Substitutions in a minibinder against a lipocalin-like protein

The target is a lipocalin-like domain-containing protein from Chitinophagaceae.

Target sequence: MKNLFRKTSYVLLIPVVFLLSFAKNAERTNFSGDWKLNESKSELGDFSGFVARSLKVEQKENAITITRTTPGFNGGDPVTSSVSLSYDGKITESEGFGGSKRKTTAKWSDDGLTLTVNNTITFERDGQTNEFKSTETWTLKDGLLSIVTYSNSPRGETTTKAIYTH

Starting binder, the first template: DRLADAIERLVIAGAMFGDSEALDRSLRRIVDENPDETERLLDSEDDPEYATYAFILRDWLESQ

Modelled complex:
């Protein structure tokens, strides 16, 4: 009956590792949760039909996983997509709109209050390119998730504010 | 011009929100419903006002 001693030692090691992980996350805003868009608090302009109606956010020590559900158009089914972003400035590559290439990075502010997500979308054809950039700024205020997105295009600059609630 | 405005909004949304499948379906619907405007925009690659959107539309059509 000596197997109990090994199992007890294993159990004790798990709590220690878990506590160290909590200590590293104490300085950062926790965006984890199931979020729903609050349109009346949002400032979306002409983009309301494109903004995710719900988010599932799974924030971990080294990465954040964001699952977006966007409405379907004209009776179409909603679309759900997911991305995982590390905080170390590593570029995450994905397929963008219209066969474009999307490159995404995420970075925490020094005070841990703000997560910045930078996106670059590149359309390339026959040696010519068109590149579009955006910056998302994530904050939490009064229990509300705020995602402010700045982008530019040949026709000017656009800013939206998407407010999410539990 | 209406199609160019729609493409600009879709590109901005794609850069902002990252959901390419919904945006692709939106553009596919607009193109299918507006064949004459689609042809006119594709023919506008030499017009500085529309060249970017004509480029994007042609690239999108070739990726389908």
């Amino acid at each position: 009956m000596k197997n109990l001693f090994r199992k007890t030692s294993y159990v004790l090691l798990i709590p220690v590792v878990f506590l160290l992980s909590f200590a590293k996350n104490a300085e950062r805003t926790n965006f984890s949760g199931d979020w729903k868009l609050n349109e009346s608090k949002s400032e979306l302009g002409d983009f309301s039909g494109f903004v995710a109606r719900s988010l599932k956010v799974e924030q971990k020590e080294n990465a954040i996983t964001i699952t977006r559900t966007t409405p379907g158009f004209n009776g179409g089914d909603p679309v759900t997509s997911s991305v995982s972003l590390s905080y170390d400035g590593k570029i995450t590559e994905s397929e963008g709109f219209g066969g474009s290439k999307r490159k995404t990075t995420a970075k925490w502010s020094d005070d841990g209050l703000t997560l910045t997500v930078n996106n670059t979308i590149t359309f390339e054809r026959d040696g010519q390119t068109n590149e579009f950039k955006s910056t998302e700024t994530w904050t939490l205020k009064d229990g509300l998730l705020s995602i402010v997105t700045y982008s530019n295009s040949p026709r000017g600059e656009t800013t939206t504010k998407a407010i999410y609630t539990h | 011009d209406r199609l160019a405005d729609a493409i600009e909004r879709l590109v901005i949304a794609g850069a902002m929100f990252g959901d390419s499948e919904a945006l692709d379906r939106s553009l596919r619907r607009i193109v299918d419903e507006n064949p004459d405007e689609t042809e006119r925009l594709l023919d506008s690659e030499d017009d500085p006002e529309y060249a970017t959107y004509a480029f994007i539309l042609r690239d999108w059509l070739e990726s389908q």

Nothing here was measured: all structures and effects on binding are computed predictions.

What does A22S do in the binder's second helix?

Result: It is predicted to be neutral, so the template stays. Alanine rests against the target's Phe73 and Val79, while serine only grazes Thr70, Pro71 and Val79, suggesting that the alanine contacts contribute little.

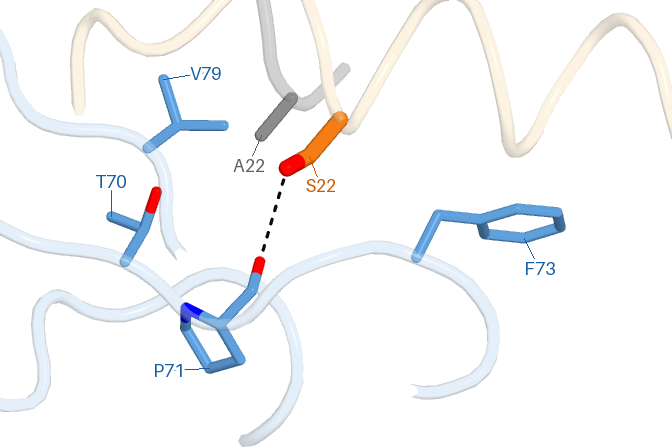
A22S beside target Thr70, Pro71, Phe73 and Val79, with the old side chain gray, the new one orange and target residues blue. Only one of the repeated predictions is pictured each time, with dashes for its possible hydrogen bonds; a bond that most other predictions lack is treated as absent in the text.

How do L10Q, L23F and R25H fare together?

Result: The set is predicted to be deleterious and is dropped. Both leucines lay against the target's Phe50 and Phe97, and Arg25 hydrogen-bonded to the backbone of target Asp77. Polar glutamine may suit that aromatic surface poorly, but the variant cannot be placed reliably, so its contacts are unknown.

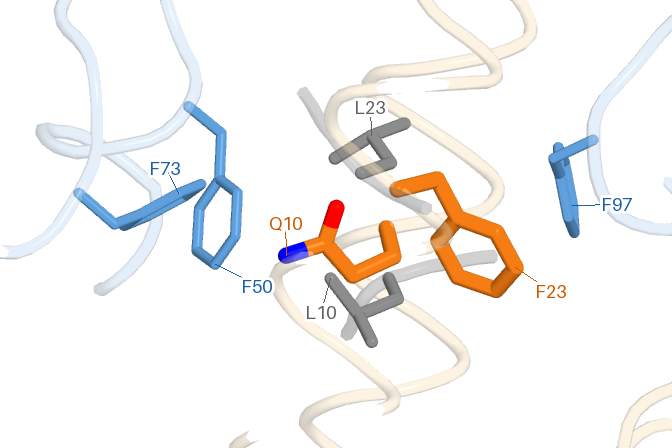
L10Q and L23F with target Phe50, Phe73 and Phe97.

What happens with R9F in the first helix?

Result: This substitution is predicted to be strongly beneficial and enters the template. Arginine formed a salt bridge with target Asp46 and touched Phe47. Phenylalanine gives up the bridge, still touches both residues and reaches Phe50. Joining this aromatic cluster apparently outweighs the charge pair.

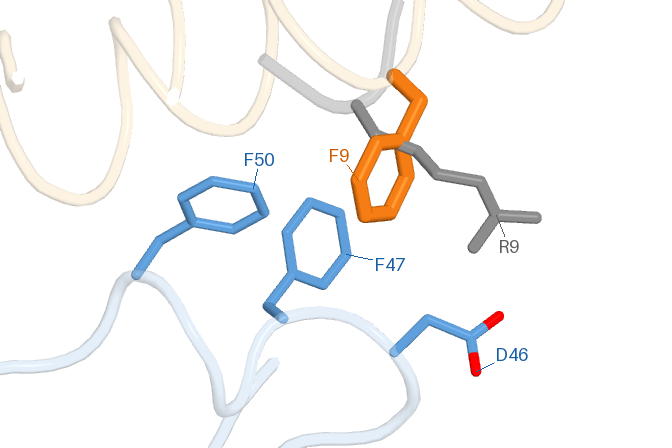
R9F with target Asp46, Phe47 and Phe50.

What about E8R, F9Y and F17Y?

Result: The trio is predicted to be strongly deleterious and is discarded. Glu8 hydrogen-bonded to target Ser153 and the Arg155 backbone, and both phenylalanines met target Phe47 and Phe50. A positive charge near Arg155 or hydroxyls in the aromatic cluster could be costly, but no trustworthy binding arrangement emerges to check either idea.

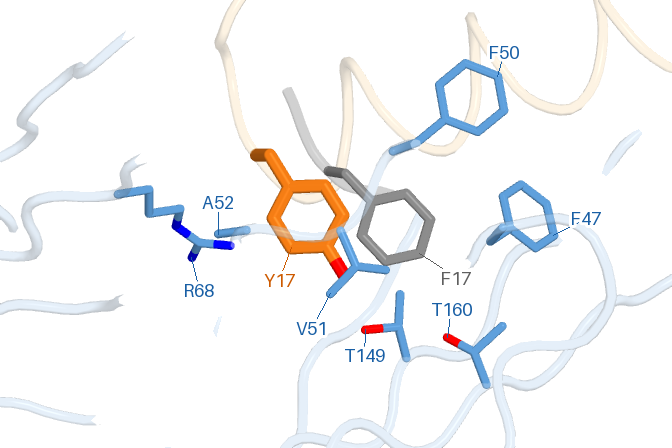
F17Y with target Phe47, Phe50, Val51 and Thr160.

How does A13N affect the first helix?

Result: It is predicted to be deleterious, and alanine stays. Ala13 sat against the target's Phe47 and Phe50. With asparagine the binder shifts, leaving this residue only brushing target Arg102. The larger, polar side chain probably fits poorly against the rings.

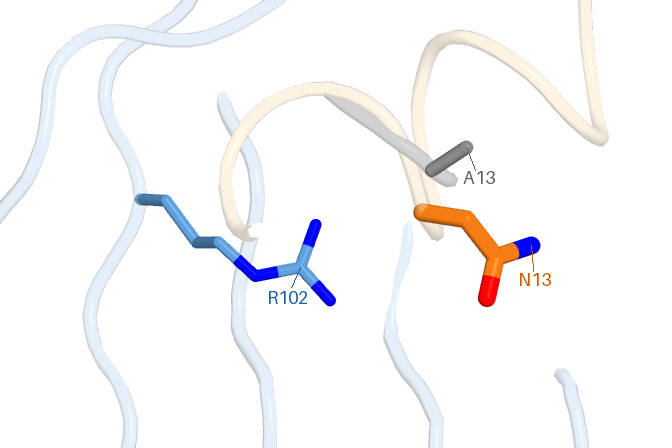
A13N near target Arg102, with the old binder laid onto the new pose.

What comes of F9L, A22G and L23F?

Result: Together they are predicted to be strongly deleterious, leaving the template unchanged. Leu9 keeps the same target partners as phenylalanine, but positions 22 and 23 both lose target Phe50. Glycine may also destabilize the second helix, though the individual effects cannot be separated.

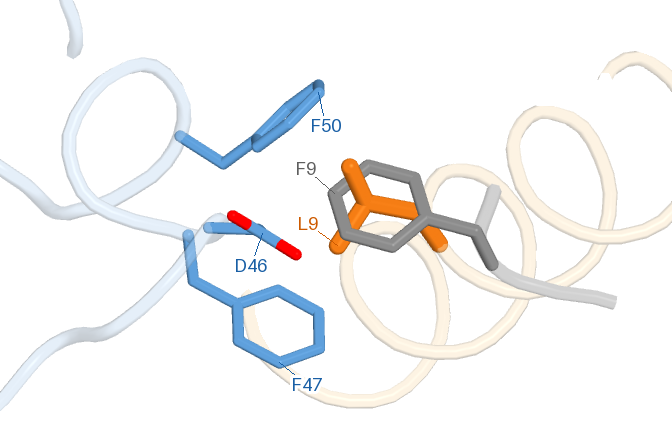
F9L with target Asp46, Phe47 and Phe50.

Do I12L, D24E and E49Q make a difference?

Result: The combination is predicted to be neutral and is not kept. Leu12 retains target Phe47 but loses Ser153. Where aspartate only skimmed target Phe97, Glu24 leans on it and hydrogen-bonds to the Gly98 backbone. Binder position 49 has no lasting target contact either way.

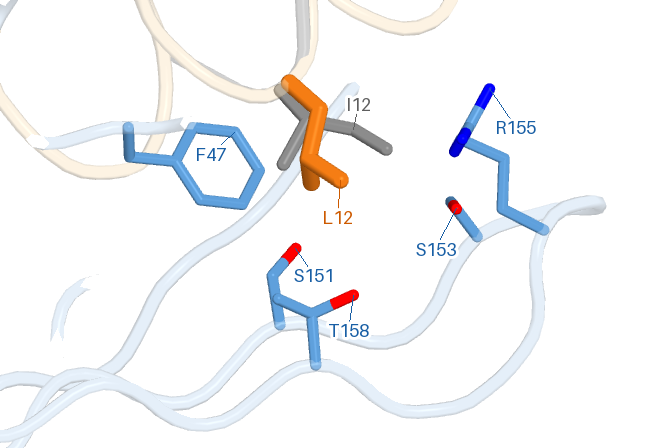
I12L with target Phe47, Ser151, Ser153, Arg155 and Thr158.

What is the effect of V11A?

Result: It is predicted to be beneficial and joins the template. Valine touched the target's Phe97, Phe123 and Phe132, and alanine keeps only Phe132. However, binder Ile12 now reaches Phe132 and Ala15 reaches target Lys133, so a smaller side chain may let the helix settle better.

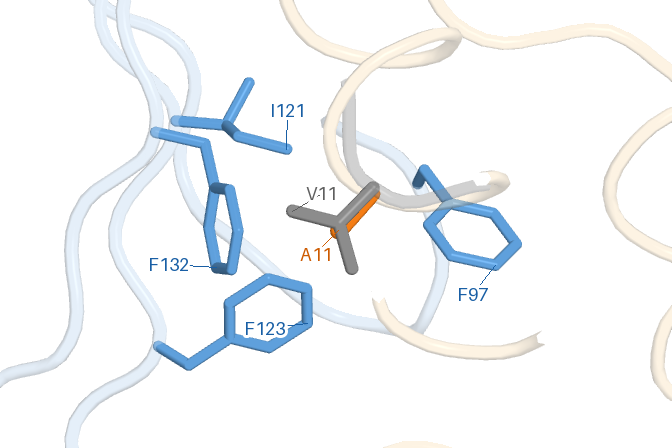
V11A with target Phe97, Ile121, Phe123 and Phe132.

How do F9E, I12V and L23V perform?

Result: This set is predicted to be strongly deleterious and is set aside. Glu9 loses target Phe50 and brings a negative charge close to Asp46, a plausible source of repulsion. Val12 loses target Ser153, while Val23 preserves leucine's contacts with Phe50 and Phe97.

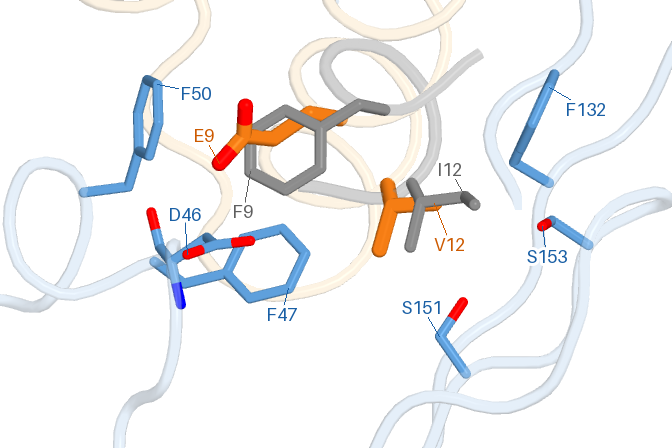
I12V and F9E with target Asp46, Phe47, Phe50, Phe132 and Ser153.

What follows from A22L in the second helix with F55H and D59V in the fourth?

Result: The group is predicted to be beneficial and is carried forward. Leu22 adds target Thr70 to alanine's Phe50 and Phe73. Phe55 lay along target Glu124 and Arg125; histidine extends to Phe123, Gln128 and Thr129, and hydrogen-bonds to Asn130 and the Arg125 backbone. Val59 nestles against target Gly99, Phe123 and Arg125, where aspartate made only glancing contact. Any of these could contribute.

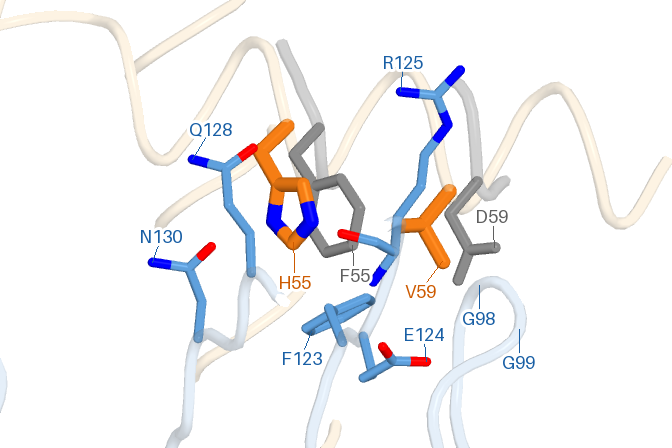
F55H and D59V with target Gly99, Phe123, Glu124, Arg125, Gln128 and Asn130.

What does D24V do?

Result: The substitution is predicted to be deleterious, so aspartate remains. In this template Asp24 lies against target Phe97 and hydrogen-bonds to the Gly98 backbone. Valine hardly reaches Phe97, and its side chain cannot make the bond that both aspartate and glutamate can, which may explain the cost.

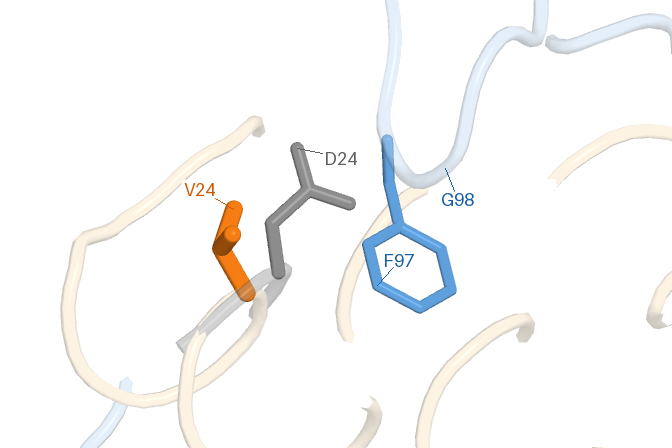
D24V with target Phe97 and Gly98.

How does A15F fare?

Result: It is predicted to be deleterious and is not adopted. Position 15 keeps its backbone hydrogen bonds to target Arg102 and Ser134, and trades Lys133 for Phe123. Binder Ala11 and Ile12 both lose target Phe132, suggesting that the ring displaces its neighbours.

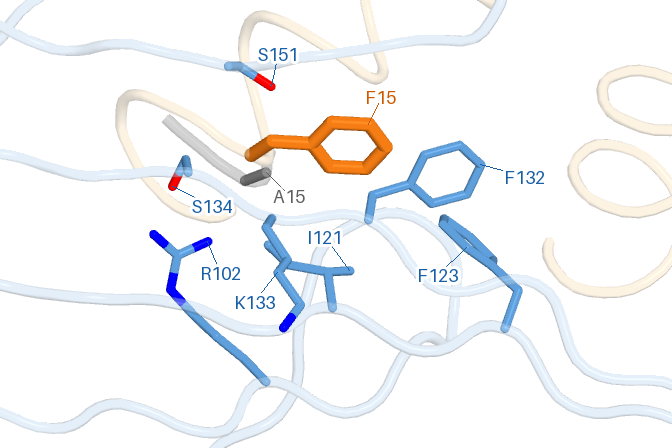
A15F with target Arg102, Ile121, Phe123, Phe132, Lys133 and Ser134.

What about A13G, L22I and I56L?

Result: Jointly they are predicted to be strongly deleterious, and the template stands. Gly13 nearly loses alanine's contact with target Phe47, Ile22 keeps Phe50 but drops Thr70 and Phe73, and Leu56 still meets Phe123 and Phe132. Thinner hydrophobic contact is a possible cause.

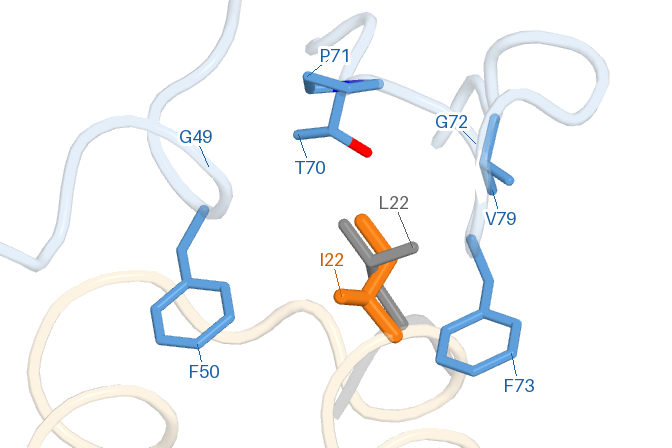
L22I with target Phe50, Thr70, Phe73 and Val79.

What happens with G14F, R58E and S63T?

Result: These are predicted to be strongly deleterious and are left out. Phe14 keeps glycine's backbone hydrogen bond to target Arg102 while pressing against Gly96, Phe97 and Ile121. Glu58 replaces a like-charge pairing with a salt bridge to target Arg125, and position 63 stays peripheral. The contacts look favorable and do not explain the result, although the ring may be crowded.

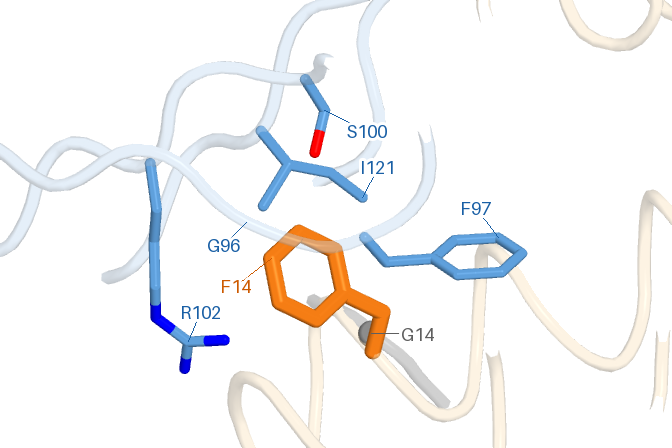
G14F with target Gly96, Phe97, Arg102 and Ile121.

What does G14A do alone?

Result: It is predicted to be neutral, and glycine is retained. Alanine preserves the backbone bond to target Arg102 and adds contact with Phe97, so there seems to be room for a methyl group.

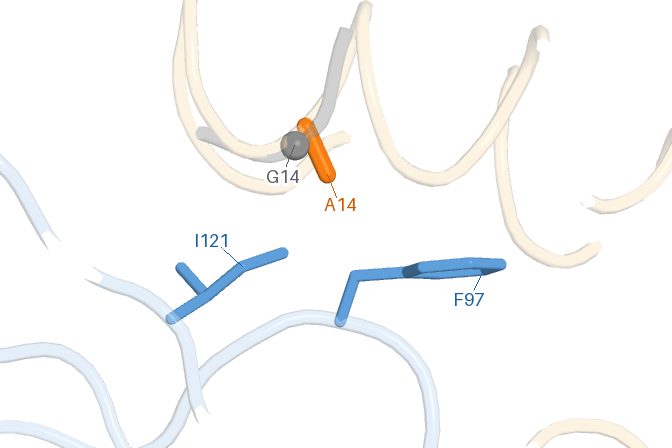
G14A with target Phe97 and Ile121.

And G14V?

Result: Valine is predicted to be strongly deleterious, so glycine stays again. The bond to target Arg102 survives and valine meets Phe97 and Ile121, but binder Ala15 loses Ile121. Taken with the alanine and phenylalanine variants, this suggests a tight limit on size.

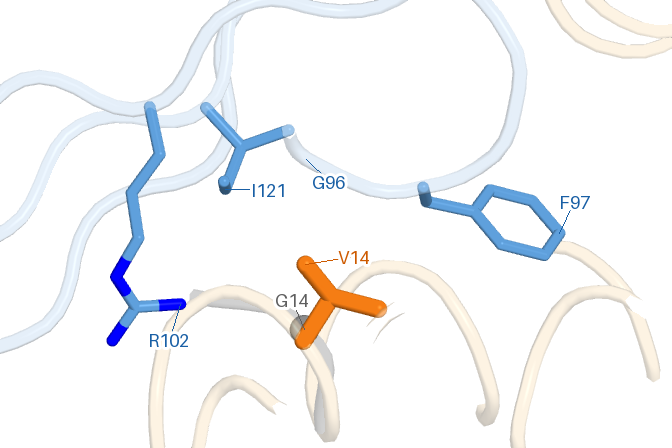
G14V with target Gly96, Phe97, Arg102 and Ile121.

What comes of E8D, A15V and D19P?

Result: The combination is predicted to be beneficial and becomes the template. Asp8 exchanges glutamate's salt bridge with target Arg155 for a hydrogen bond to Ser153. Val15 keeps alanine's contacts and adds close contact with target Asn119, Thr120 and Ser134. In the binder's loop, Pro19 meets target Gly96, whereas aspartate touched Val79. Valine may fill space that phenylalanine overfills, but no substitution can be credited alone.

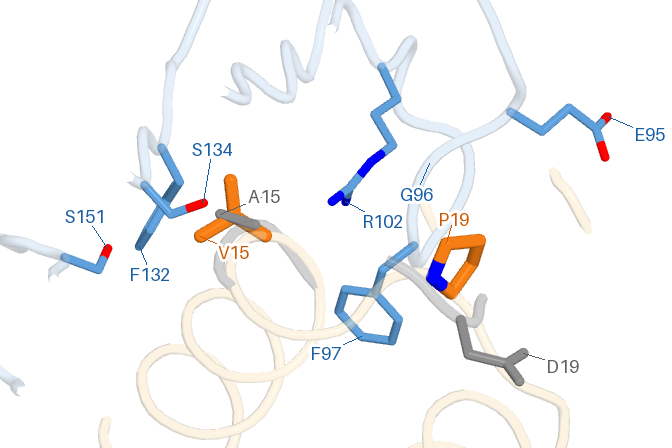
A15V and D19P with target Gly96, Phe97, Arg102, Phe132 and Ser134.

This design is the best overall, with a confidently modelled interface and a large predicted improvement over the start. It carries E8D, R9F, V11A, A15V, D19P, A22L, F55H and D59V.

Final binder: DRLADAIDFLAIAGVMFGPSELLDRSLRRIVDENPDETERLLDSEDDPEYATYAHILRVWLESQ

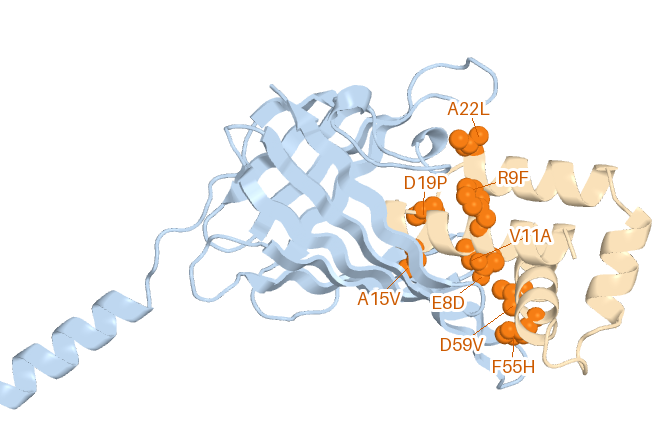
The final complex, with the target pale blue, the binder pale orange and side chains that differ from the start as orange spheres.

The predictions favor a hydrophobic binder face against the target's Phe47, Phe50, Phe73 and Phe97. Phenylalanine at binder position 9 has the clearest support, accompanied by Ile12, Phe17 and leucines at 10, 22 and 23. The middle of the first helix fares best with small residues: alanine at 11 and 13, and glycine or alanine at 14. Position 15 accommodates valine, and the backbone here hydrogen-bonds to target Arg102 and Ser134.

Around this core, the favored design places acidic Asp5 and Asp8 near target Arg155 and Ser153. Its fourth helix offers hydrogen bonds from His55 to the target's Arg125 backbone and Asn130, with hydrophobic Ile56 and Val59 against Phe123, although these choices were never tested singly.

The predictions argue against charge at binder position 9, asparagine at 13, anything larger than alanine at 14, phenylalanine at 15 and valine in place of the acidic residue at 24.